# Fitting a nanobody to a helical patch on a bacterial enzyme

A phenylalanine on a helix is the landmark of this binding site, with small hydrophobic residues and charged side chains around it. The target is a ribulose-5-phosphate 4-epimerase/fuculose-1-phosphate aldolase from Actinomycetes, possibly just one domain of it, and the binder is a nanobody. All structures and binding effects here are computed, and only experiments could confirm them.

Target sequence: MSPTGEQRSREELANAARSLFSRGLTHGSTGNVSVRSGEQILVTPTGVSLGRVEPDALSVIDAAGRHIDGPAPTKEAFLHAAVLRARPDANAVVHTHSTYSAAVSDLEARYPAVAVTR

Starting nanobody: QVQLVESGGGPVEAGGSLRLSCAASGRTSDDLIVAWFRQAPGKEREFLSVLLLADGATSIADSVKGRFTMSRDPAKITVYLQMNGLKPEDTAVYYCAAGRLGSPSPSLYGDGYTDWGQGTQVTVSS

Numbering runs sequentially along each chain, without an antibody scheme. That phenylalanine is target F78, and the binder's CDR2 loop surrounds it with V50, L52, A57 and S59, while binder D55 forms a salt bridge with target R85. In CDR3, L101 meets target A82 and V83, L108 and Y109 lie against target E76, and S105 makes backbone hydrogen bonds with target V116 and R118. This nanobody is the first lead, and every substitution is made in the binder.

## Design 1

A57V, S59Y and Y109E together are predicted to bind worse than the current lead. The variant has no reliable placement, so only the old contacts offer clues. Larger side chains at 57 and 59 might crowd target F78, and a glutamate at 109 could repel target E76.

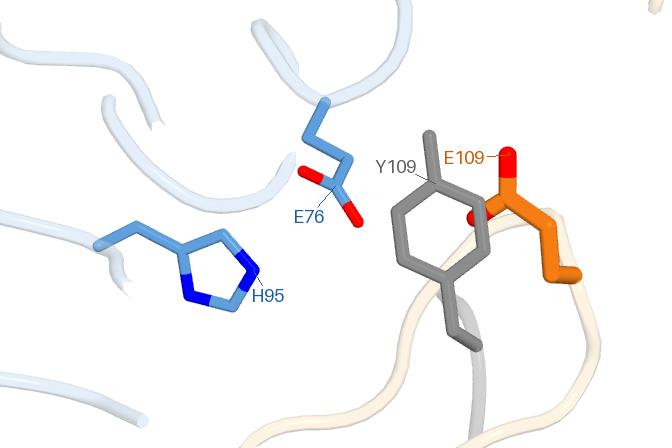
Y109E beside target E76 and H95, with the old side chain gray, the new one orange and target residues blue. Here and below, any dashes link polar atoms that lie close in one sampled model; the text follows the consensus of the predictions, so the two can differ.

## Design 2

With S107Q and D111H, the nanobody ranks lower. Both original CDR3 residues only graze the target, S107 near E76 and L79, and D111 near H97 and R118. Losing an acid near an arginine may matter, but the new arrangement is too uncertain to tell.

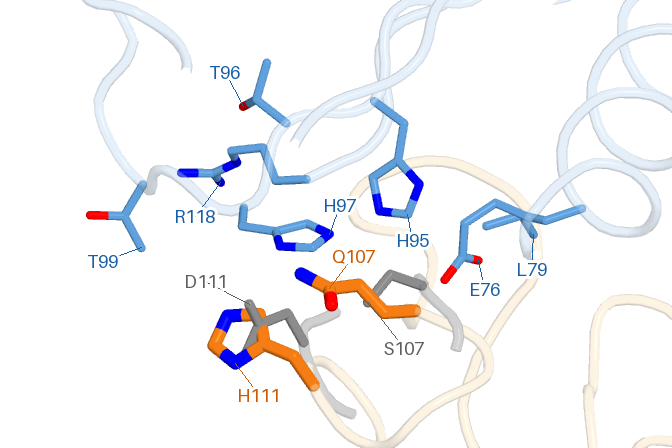
S107Q and D111H near target E76, L79, H97 and R118.

## Design 3

S107P with Y109R is strongly disfavored by the calculation. Arginine might seem a natural partner for target E76, which Y109 touches, yet no dependable complex emerges. Proline restricts the backbone and could distort CDR3.

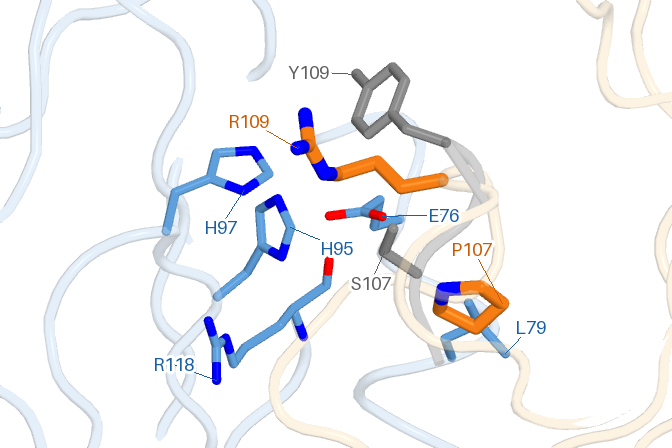
S107P and Y109R overlaid on the earlier pose, near target E76, L79 and H95.

## Design 4

The combination D55W, S103L and P104Y ranks far lower, and its position is unresolved. It removes the groups behind the salt bridge to target R85 and the hydrogen bond from S103 to target Y100. It also adds bulk where P104 meets target V116 and R118.

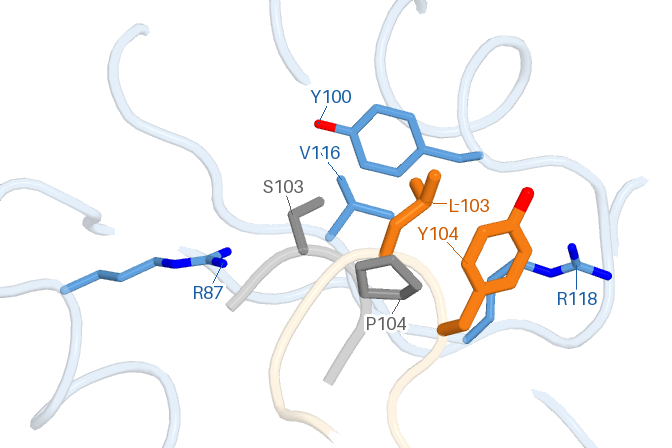
S103L and P104Y near target Y100, V116 and R118.

## Design 5

L52V and P104V are predicted to strengthen binding, and both enter the lead. The shorter V52 keeps target F78 but gives up A82. V104 only brushes target A115 and T117, and binder S105 loses its backbone bond to V116. These losses do not explain the gain, though replacing proline may let CDR3 settle differently.

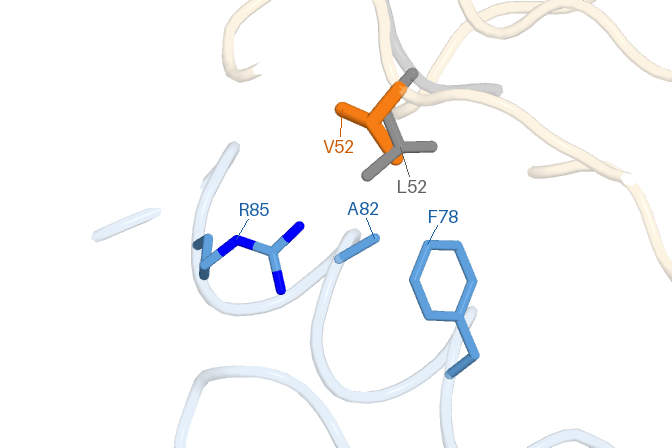
L52V beside target F78, A82 and R85.

## Design 6

D55S plus L101E is predicted to be very harmful, leaving no trustworthy pose. Serine cannot supply the charge that pairs with target R85. Glutamate puts a charge where leucine rests on target A82 and A86, whose methyl groups offer it no partner.

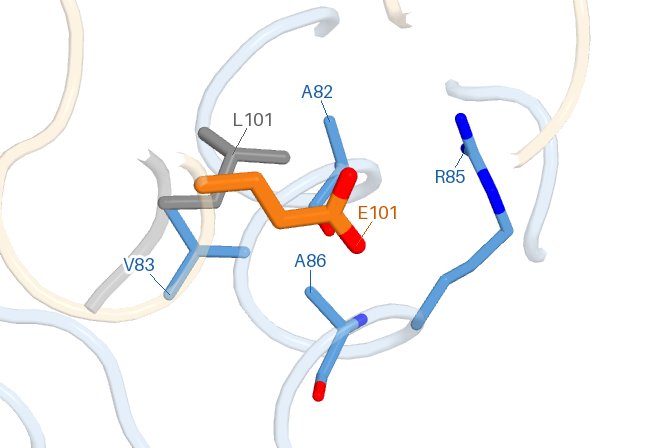
L101E overlaid on the earlier pose, near target A82, V83 and A86.

## Design 7

L101I, G102F and L108E rank lower as a set, and the binder shifts. I101 touches target A82 and V83, while F102 reaches V83, A86 and R87. E108, however, loses the leucine's contact with target E76 and L79, including a backbone hydrogen bond to E76. Repulsion between the glutamates is a plausible cause.

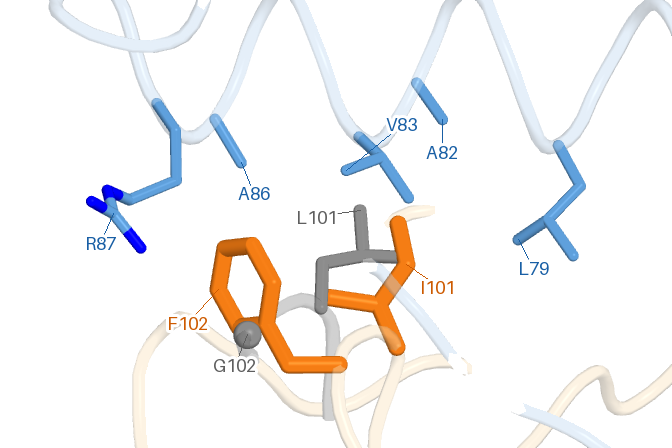
G102F and L101I near target A82, V83, A86 and R87.

## Design 8

Pairing D55Y with S105G is predicted to weaken binding greatly. Tyrosine is uncharged and cannot keep the salt bridge to target R85. Glycine may loosen CDR3 where S105 skims target V83, A115 and V116, though the resulting geometry is uncertain.

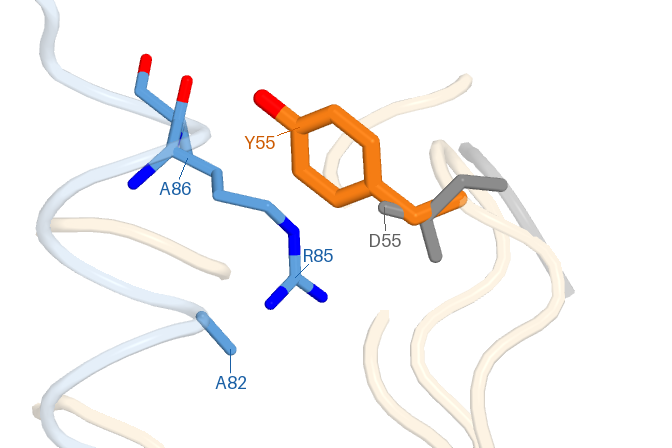
D55Y overlaid on the earlier pose, near target A82, R85 and A86.

## Design 9

D55S and S107G rank far below the current lead, with no settled binding mode. S107 has only slight contact with target E76, L79 and H95, so losing the acid opposite R85 is the more obvious suspect.

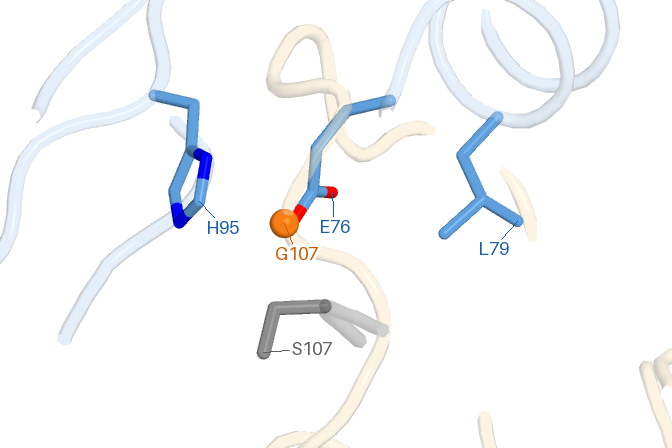
S107G overlaid on the earlier pose, near target E76, L79 and H95.

## Design 10

G102P with S105E is predicted to bind much worse. P102 gains contact with target R87, which glycine only grazes, while E105 approaches R118 without forming a salt bridge. The contacts hardly account for so large a drop, and proline may strain the loop.

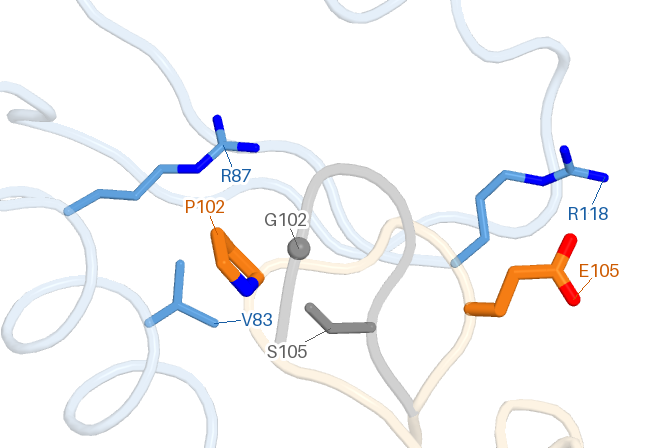
S105E and G102P near target V83, R87 and R118, with the old binder overlaid on the new pose.

## Design 11

D55I and S59G are heavily disfavored, and the binder cannot be placed reliably. Both of the CDR2 contacts involved are at stake: isoleucine offers target R85 no charge, and glycine has no side chain to lay against F78.

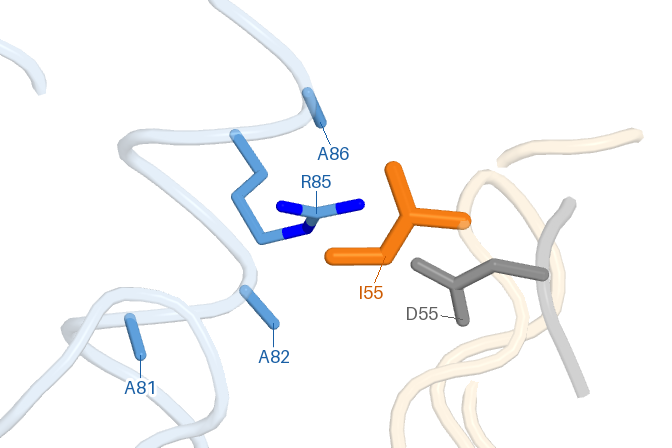
D55I near target A82, R85 and A86.

## Design 12

A57S combined with S105R ranks lower. S57 keeps target F78 and adds a hydrogen bond to R85. R105 hydrogen-bonds to target H95 and the backbone of R118, and also touches H97. The added contacts leave the result unexplained, although polar groups must shed water to bind, which can cancel their benefit.

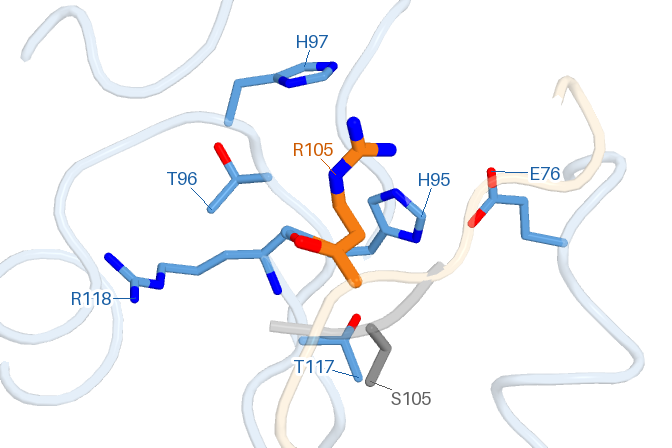
S105R near target H95, H97 and R118, with the old binder overlaid on the new pose.

## Design 13

D31N, A57I and L101I are predicted to bind better, and all are carried forward. I57 extends beyond target F78 to A64 and R85, and I101 trades A86 for V83 while keeping A82. Binder V104 also gains contact with target R118. Position 31, in CDR1, has no persistent target contact before or after. Fuller hydrophobic packing is a likely explanation, but no substitution is tested alone.

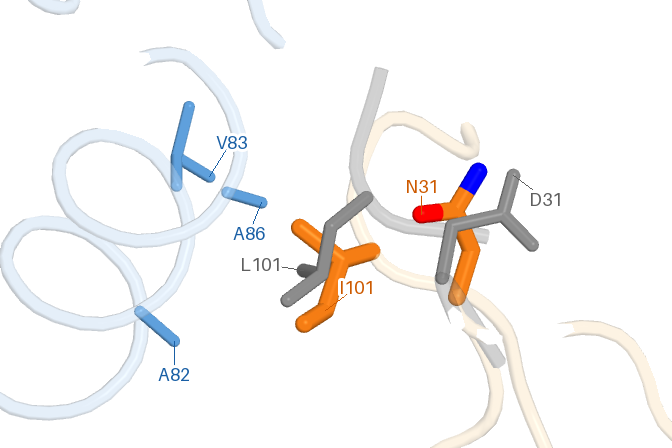
L101I and D31N, with target A82, V83 and A86.

## Design 14

S59G and S107R rank much lower than the current lead and yield no credible pose. Glycine again removes a side chain from target F78. Arginine could in principle pair with target E76, but it is far larger than the serine that lightly touches it.

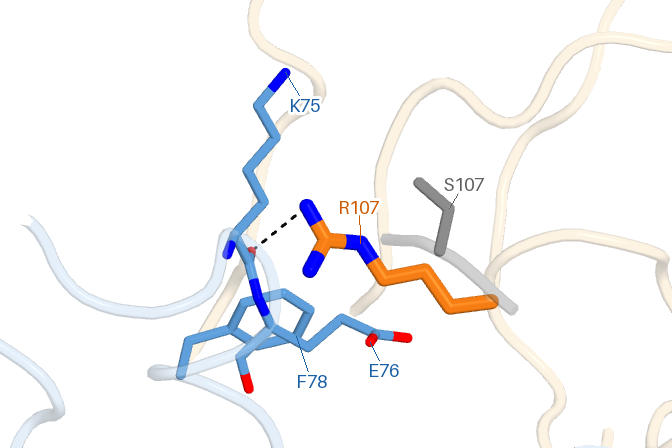
S107R near target K75, E76 and F78.

## Design 15

V50H, D55Y and S105L are predicted to weaken binding sharply. Histidine brings a polar ring against target F78, tyrosine forfeits the R85 salt bridge, and leucine adds bulk near V116 and R118. Without a dependable structure, these effects cannot be separated.

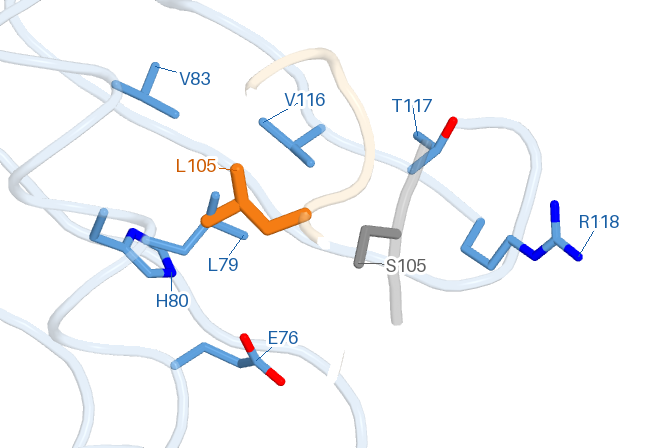
S105L overlaid on the earlier pose, near target V116, T117 and R118.

## Design 16

The calculation strongly disfavors I101L, S105Q and L108K, and the placement is uncertain. Leucine at 101, facing target A82 and V83, is tolerated in earlier leads, and S105 is only in light contact. L108 now rests on target F78, so a charged lysine there may be the most disruptive change.

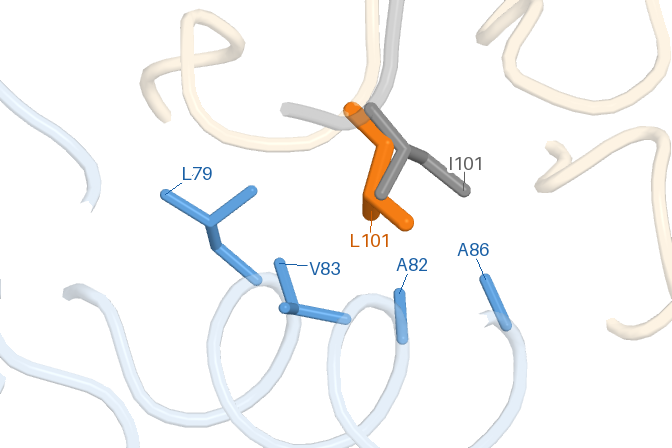
I101L overlaid on the earlier pose, near target A82, V83 and A86.

## Design 17

T58S with G102F is predicted to be helpful, and both are kept. Position 58 just brushes target F78 either way. Where glycine makes no lasting contact, F102 covers target V83, A86 and R87, although binder V104 loses R118. The ring probably supplies the gain. Its presence with I101 here also points to L108E as the liability in design 7, though the backgrounds differ.

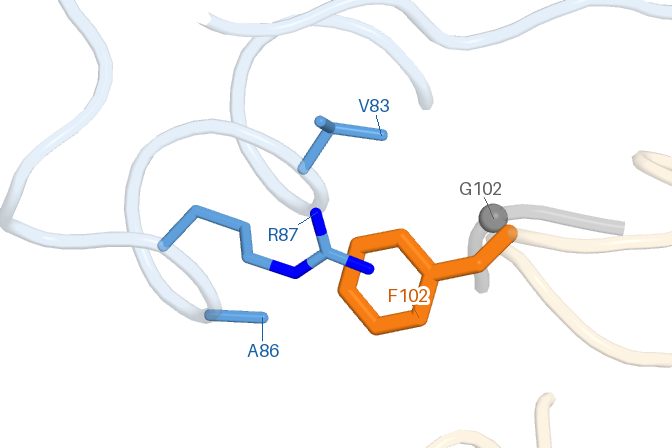
G102F against target V83, A86 and R87.

## What the target asks of a binder

Design 17 is the best overall, carrying D31N, L52V, A57I, T58S, L101I, G102F and P104V. It is predicted to bind far better than the starting nanobody, with moderate confidence in the modelled interface.

Final nanobody: QVQLVESGGGPVEAGGSLRLSCAASGRTSDNLIVAWFRQAPGKEREFLSVLVLADGISSIADSVKGRFTMSRDPAKITVYLQMNGLKPEDTAVYYCAAGRIFSVSPSLYGDGYTDWGQGTQVTVSS

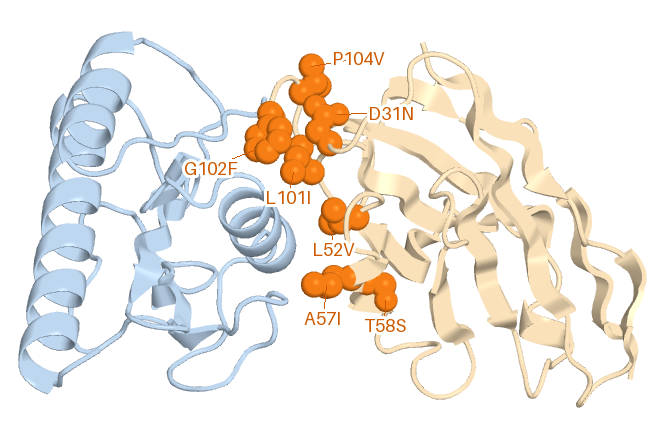
The final complex, with the target pale blue, the binder pale orange and side chains that differ from the start as orange spheres.

The predictions favor a largely hydrophobic collar around target F78, formed by binder I33, V50, V52, L108 and the small S59. Alongside it, they favor I57 reaching target A64 and R85, I101 on A82 and V83, and an aromatic ring at 102 across V83, A86 and R87. Polar anchors complete the interface: binder D55 pairs with target R85, and Y109 lies against target K75 and hydrogen-bonds to its backbone.

The predictions disfavor replacing D55, placing charges at 101, 108 or 109, and exchanging the serines at 59, 105 or 107. Every such variant carries other substitutions too, so these cautions are inferences from patterns. The favored binder covers the helix with nonpolar side chains and keeps an acid opposite R85.